User: My target is a polyketide cyclase: MTEKSLSAGRHVAAPPSAVFDLLATPARHPEIDASGTVLRSRTEGRLTGAGDVFVMEMHGRDMGDYLVDNHVVAFVEDREIEWAPATHGGDRGGQRWAHHLAPEGDGTRVTHVYDWSEVTLERLLPYLPVVDADGLAATLDRLAAAVEG
My starting minibinder, 80 residues long, is: EREPTALERVVLELAREAAREAGRRGEDAVPMTPDEARALLVALAPGDRDEARRLAERSFPGFDEYLPDLADAANIYNSQ

Modelled complex:
């Protein structure tokens, strides 16, 4: 298989600006994390554009406590946010996470995308993707709960 | 000796490749263990390259040349 991305979409009963504000506020990301690995943001405030970096405290079964530098690579107010994670102080690994927003009724159609097409180490490919479509949908469910609530 | 995790196997494979390459130059390397592979990944996750280099010294000849691949392996848990 040559597929290198996965996505899930859902309707969220909140305007695009409310959804985007949450996504652009790293301190709120633990509220929507379905993986169980995102503990808290070290970065305060709201992201302002592509080129920003936000640092997330993480905990995983195999790695213990670690830090991730998330490099914002796309940032269009109320429409799109995408970031590429890197080990703290290191280079990006070729994975990207995105949310695309479109108005839908009185709310928002949110598409959550995970892309690993830029991962270059072939030995890693059998372990990718790190989530399936159900995992993306779980994040969207938590996003909806966080903004609708 | 415990079975390596999938990610530890990637690190061990890279170390064995490095050891084979060093062997072609007449150099010996100590085989890396799964615990050492884990320690290397743990050091790379916060970006402590000096600690990672120290951990790799005996078992991973030419470590610096493999650093981008090792960083990619450490990034597999960056699931946010």
């Amino acid at each position: 298989m040559t597929e290198k991305s996965l996505s899930a979409g859902r309707h969220v009963a909140a305007p695009p600006s409310a959804v985007f504000d949450l996504l652009a506020t790293p301190a709120r990301h633990p509220e929507i994390d379905a993986s169980g690995t995102v503990l808290r943001s070290r970065t305060e405030g709201r992201l302002t554009g592509a080129g920003d970096v936000f640092v997330m405290e993480m905990h995983g079964r195999d790695m213990g406590d670690y830090l991730v530098d998330n490099h914002v690579v796309a940032f269009v107010e109320d429409r799109e946010i995408e970031w590429a994670p890197a080990t703290h102080g290191g280079d990006r690994g070729g994975q990207r996470w995105a949310h695309h927003l479109a108005p839908e009724g009185d709310g928002t159609r949110v598409t959550h995308v995970y892309d690993w097409s830029e991962v270059t180490l072939e030995r890693l490919l059998p372990y990718l993707p790190v989530v399936d479509a159900d995992g993306l949908a779980a994040t969207l469910d938590r996003l909806a709960a966080a903004v609708e609530g | 000796e415990r079975e390596p995790t999938a990610l530890e196997r990637v690190v061990l494979e890279l170390a064995r490749e490095a050891a084979r390459e060093a062997g072609r130059r007449g150099e010996d390397a100590v085989p890396m263990t799964p615990d050492e592979a884990r320690a290397l990944l743990v050091a790379l996750a916060p970006g402590d390259r000096d600690e990672a280099r120290r951990l790799a010294e005996r078992s991973f000849p030419g470590f610096d040349e493999y650093l981008p691949d090792l960083a990619d392996a450490a990034n597999i848990y960056n699931s946010q």
Where do they meet?

Reply: The binder's first helix lies against target Arg123, Leu124 and Tyr127, and its second reaches target Asp62 and Tyr66. Its fourth helix and tail touch target residues including Val68, Pro85, Leu121 and Leu128. Every structure here, and every gain, loss or unchanged result, is a computational estimate rather than a measurement.

User: Does I76F weaken binding?

Reply: Yes, it is predicted to. In the binder's tail, Ile76 rests against target Tyr127 and Leu128. With phenylalanine the design has no reliable placement, perhaps because the ring fits this hydrophobic patch poorly.

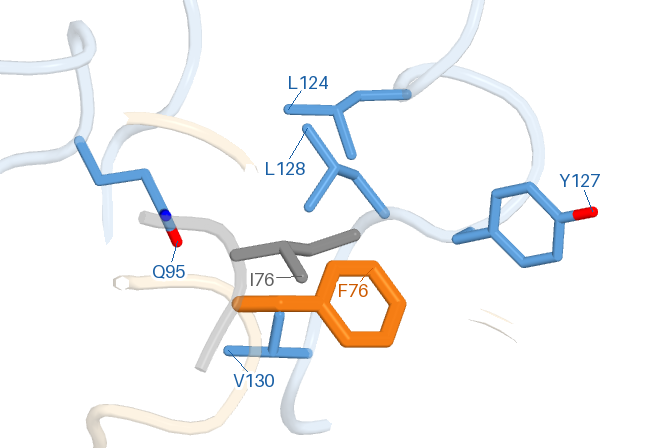
I76F near target Tyr127 and Leu128, with the old side chain gray, the new one orange and target residues blue. These views use one predicted model apiece and draw its polar contacts as dashes; the text goes by what most predictions agree on, which may be fewer bonds.

User: Judge the E17N design: does binding drop?

Reply: Yes, predicted binding drops. Glu17, on the binder's first helix, forms a salt bridge with target Arg123. Neutral asparagine cannot pair charges, which may explain why the pose becomes uncertain.

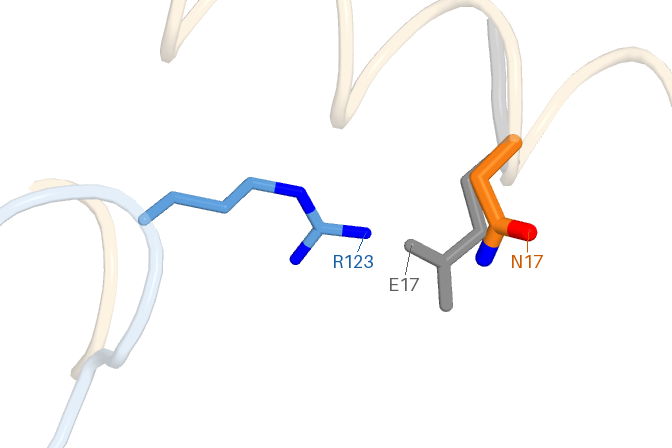
E17N laid onto the earlier pose, beside target Arg123.

User: I only have budget for improvements. Does I76N qualify?

Reply: It doesn't; computed binding goes down, and no convincing pose emerges. A polar amide probably makes a poor substitute for isoleucine against target Tyr127 and Leu128.

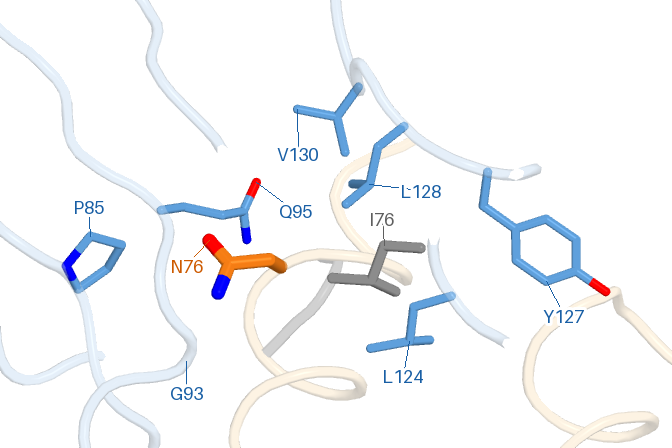
I76N laid onto the earlier pose, near target Tyr127 and Leu128.

User: True or false: compared with the parent sequence, R49Q changes binding very little.

Reply: True, as modelled. Arg49, on the binder's third helix, only grazes target Gly89, Gly90 and Asp91, so it seems to contribute little. Glutamine holds no lasting contact, and binder Ile76 slips off target Tyr127. The parent sequence stays unchanged.

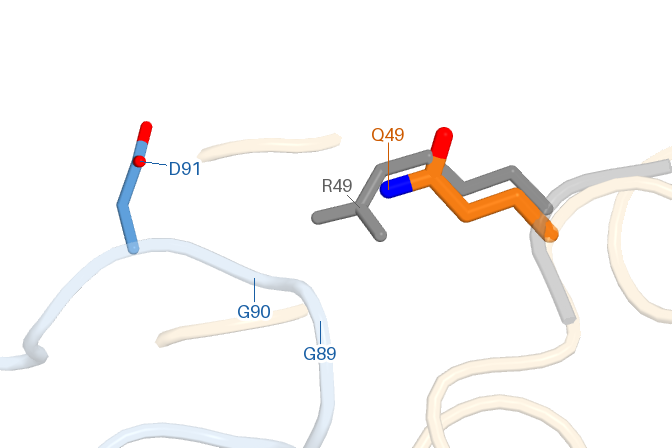
R49Q beside target Gly89, Gly90 and Asp91.

User: Does L14R weaken binding?

Reply: Yes, in the prediction it does. Leu14, on the binder's first helix, leans on target Arg123. Arginine leaves the placement unresolved, plausibly because the positive charges repel.

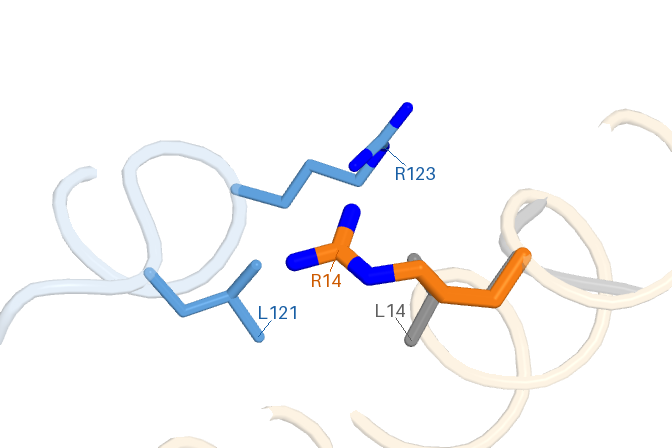
L14R laid onto the earlier pose, near target Leu121 and Arg123.

User: Judge D72A: does binding fall?

Reply: No, it is expected to hold steady. Asp72, on the binder's fourth helix, brushes target residues including Arg92, Gly93 and Leu124, and alanine still skims the last two. The carboxylate looks dispensable, but the edit is not kept.

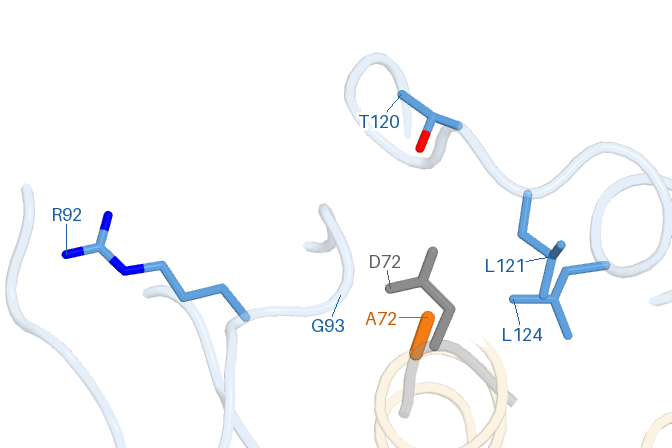
D72A among target Arg92, Gly93 and Leu124.

User: Does A73V earn a place in my budget?

Reply: It does; predicted binding rises sharply. Ala73, on the binder's fourth helix, hardly reaches target Leu124, whereas valine packs against it, probably filling a hydrophobic gap. Binder Arg38 also gains a salt bridge to target Asp62, binder Leu41 meets target Met63, and binder Ala45 forms a backbone hydrogen bond with target Leu67. Binder Asn75 loses its hydrogen bonds to target Thr87 and Gln95. This design becomes the parent sequence.

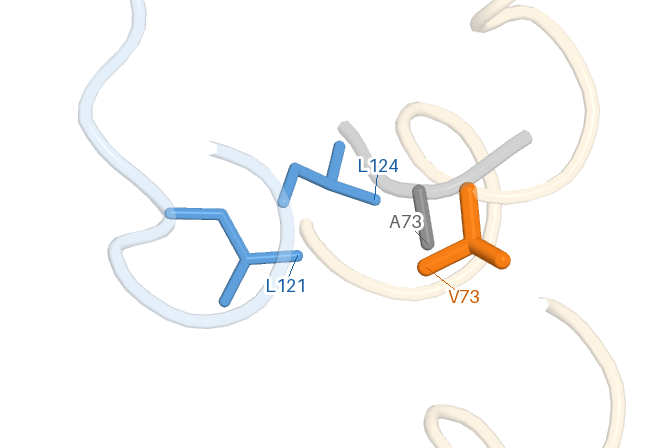
A73V beside target Leu121 and Leu124.

User: True or false: L7I makes little difference to that parent sequence.

Reply: False; modelled binding deteriorates greatly. Leu7, on the binder's first helix, touches target Asp62, while isoleucine keeps no stable contact, perhaps because it branches closer to the backbone. Binder Ala45 and Ile76 also lose hydrogen bonds to the target.

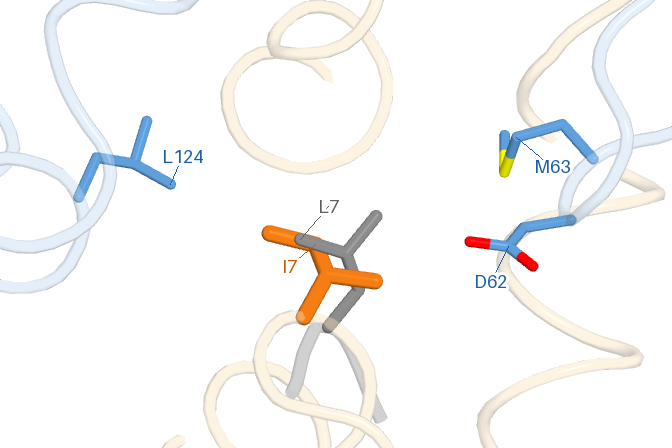
L7I near target Asp62, Met63 and Leu124.

User: Does N78H weaken binding?

Reply: Yes, by a large predicted margin. In the binder's tail, Asn78 nestles against target Val68 and Pro85 and hydrogen-bonds to Trp97. Histidine keeps the packing and adds target Tyr66 but loses that bond, suggesting that the amide's geometry matters.

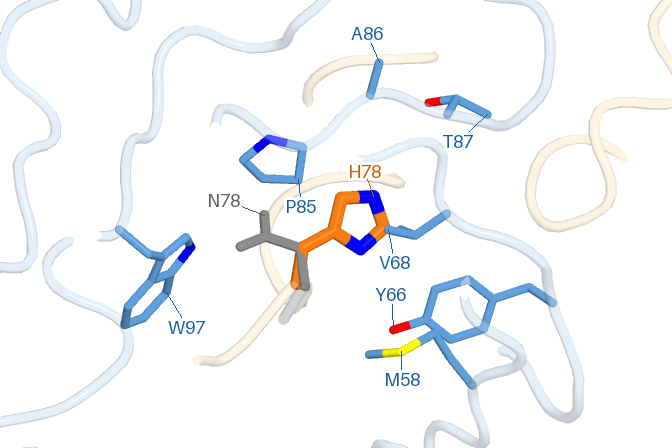
N78H among target Tyr66, Val68, Pro85 and Trp97.

User: Judge D69F: does binding drop?

Reply: Yes, computed binding drops steeply. Asp69, on the binder's fourth helix, sits against target Leu121. Phenylalanine might seem a natural partner for leucine, but there is no trustworthy pose to show why it fares badly.

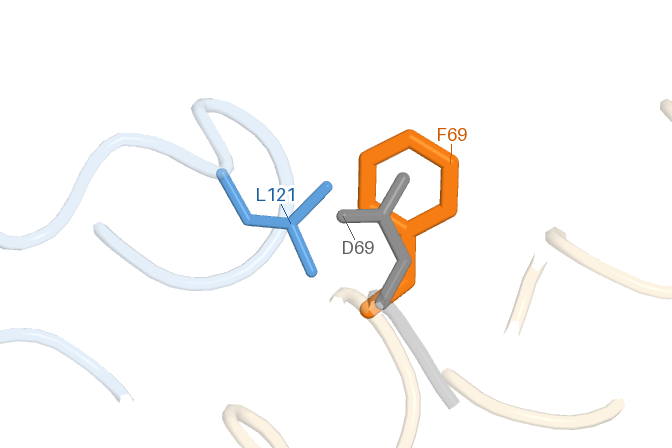
D69F beside target Leu121.

User: I can only pay for gains. Does A45F qualify?

Reply: It doesn't; predicted binding goes far down. Ala45, on the binder's second helix, touches target Tyr66 and bonds backbone to backbone with target Leu67. Phenylalanine meets target Met63 instead, and the pose shifts, breaking binder Glu13's salt bridge to target Arg123. Such a close approach probably needs a small residue.

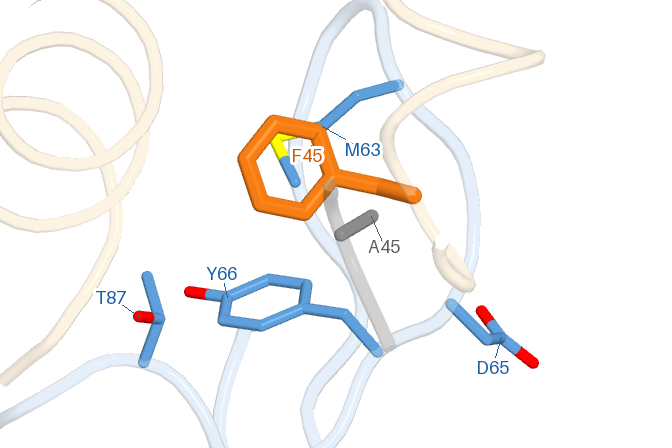
A45F near target Met63 and Tyr66.

User: True or false: V42R changes binding very little.

Reply: False; modelled binding improves. Val42, on the binder's second helix, has no consistent partner. Arginine reaches the target loop, hydrogen-bonding to the backbone of Arg61 and Asp62 and lying against Met63. Its length and hydrogen-bond donors apparently outweigh losses that include binder Arg38's bonds to target Asp62. V42R joins A73V in the parent sequence.

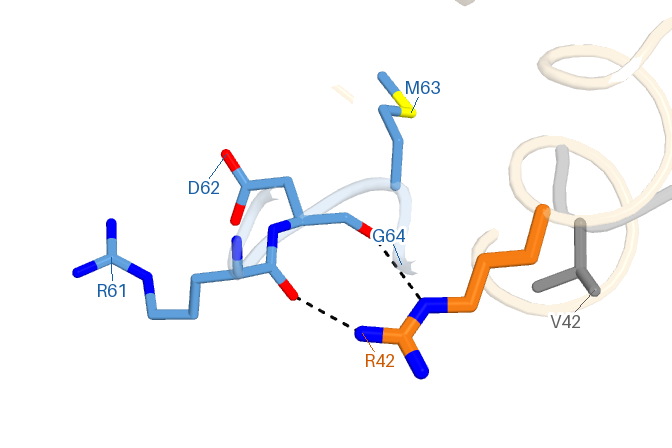
V42R beside target Arg61, Asp62 and Met63.

User: Does N78D weaken binding?

Reply: Yes, a large loss is predicted. Binder Asn78 now hydrogen-bonds to target Gln95 and Trp97. Aspartate leaves both, along with target Val68 and Pro85, for Ser35 and Thr37. Its size is similar, so the added charge or missing amide donor is the likely cause.

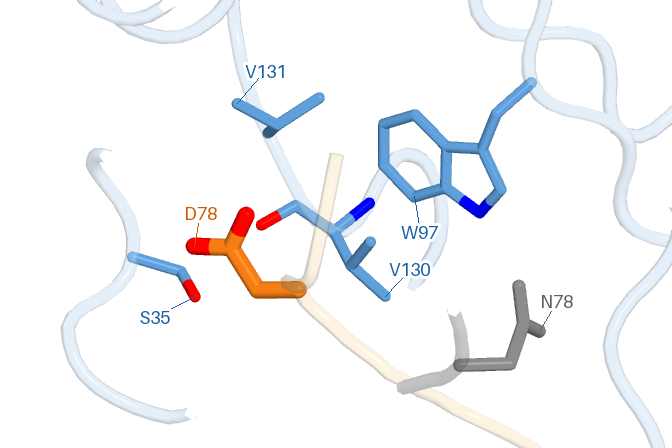
N78D, with the old binder laid onto the new pose, near target Ser35 and Trp97.

User: Judge L41W: does binding fall?

Reply: Yes, expected binding falls heavily. Leu41, on the binder's second helix, presses against target Met63. With tryptophan the binder cannot be placed confidently, possibly because the ring is too bulky.

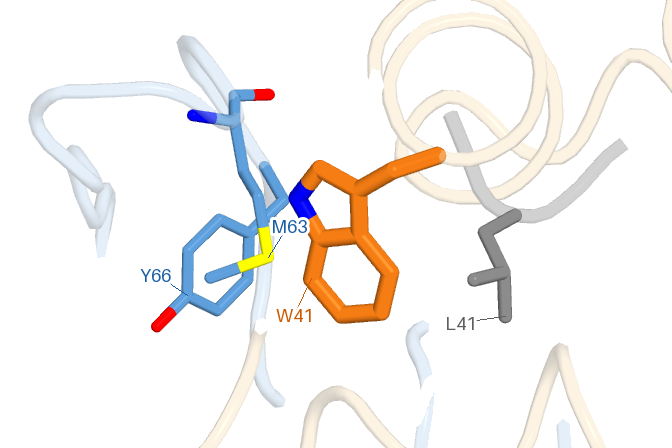
L41W near target Met63 and Tyr66.

User: Is N75M worth my budget?

Reply: It isn't; computed binding is much weaker. Asn75, on the binder's fourth helix, lies against target Ala86 and Thr87. Methionine keeps both and adds target Pro85, so the contacts don't explain the loss.

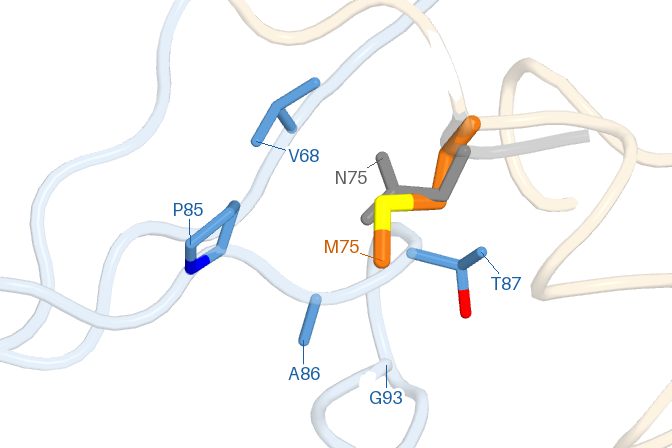
N75M beside target Pro85, Ala86 and Thr87.

User: True or false: Y77L leaves binding much the same.

Reply: False; predicted binding deteriorates markedly. In the binder's tail, Tyr77 touches target Val130, and its backbone hydrogen-bonds to target Tyr66. Leucine keeps the bond but loses the packing, presumably lacking the ring's reach. Binder Arg42, Pro46 and Arg49 lose contacts too.

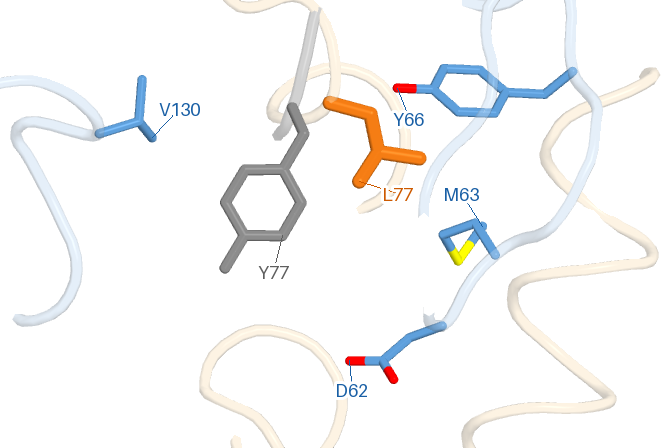
Y77L near target Tyr66 and Val130.

User: Does N75R weaken binding?

Reply: Yes, severely, according to the prediction. Where binder Asn75 meets target Ala86 and Thr87, arginine meets Asp91 and Arg92 in a different pose. Taken with methionine, this suggests that long side chains suit the position poorly.

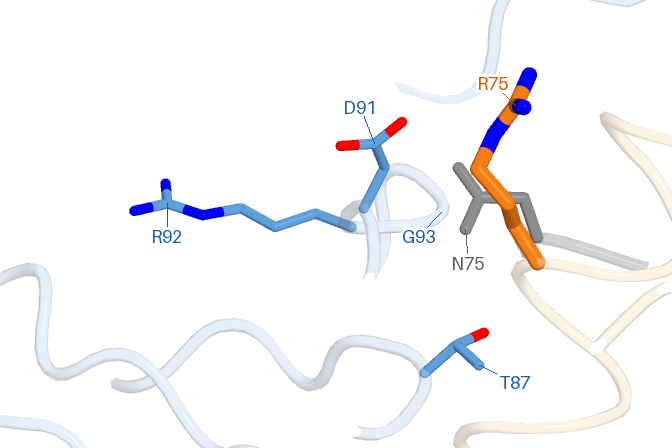
N75R, with the old binder laid onto the new pose, near target Thr87, Asp91 and Arg92.

User: Which design ranks highest?

Reply: A73V+V42R, which has a confidently modelled interface and is predicted to bind far better than the start: EREPTALERVVLELAREAAREAGRRGEDAVPMTPDEARALLRALAPGDRDEARRLAERSFPGFDEYLPDLADVANIYNSQ

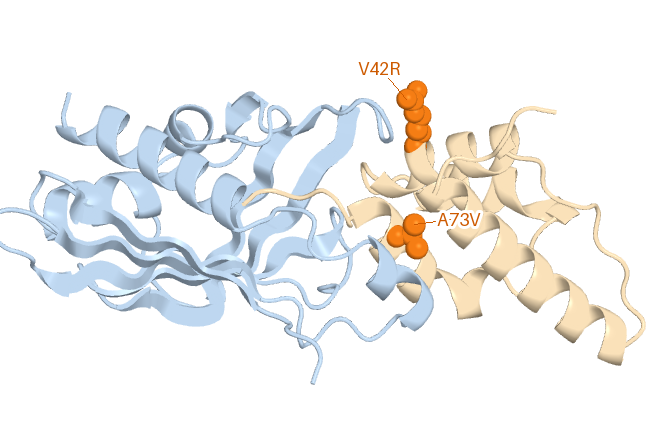
The final complex, with the target pale blue, the binder pale orange and the side chains of binder Arg42 and Val73 as orange spheres.

User: So what does this target want from a binder?

Reply: The predictions favor a compact hydrophobic valine at binder position 73 against target Leu124, and a long hydrogen-bond donor, arginine, at 42 for the target loop from Arg61 to Met63. Around target Arg123, they favor keeping the binder's acidic Glu17 and nonpolar Leu14. In the binder's tail, they prefer aliphatic Ile76 and aromatic Tyr77 for packing, with Asn78's neutral amide for target Gln95 and Trp97.

Elsewhere on the binder, they favor leucines at 7 and 41, a small residue at 45, and the short polar Asp69 and Asn75. Positions 49 and 72 look tolerant, at least in the starting design. The predictions argue against extra bulk at 41, 45, 69, 75, 76 or 78, a polar side chain at 76, positive charge at 14 and negative charge at 78.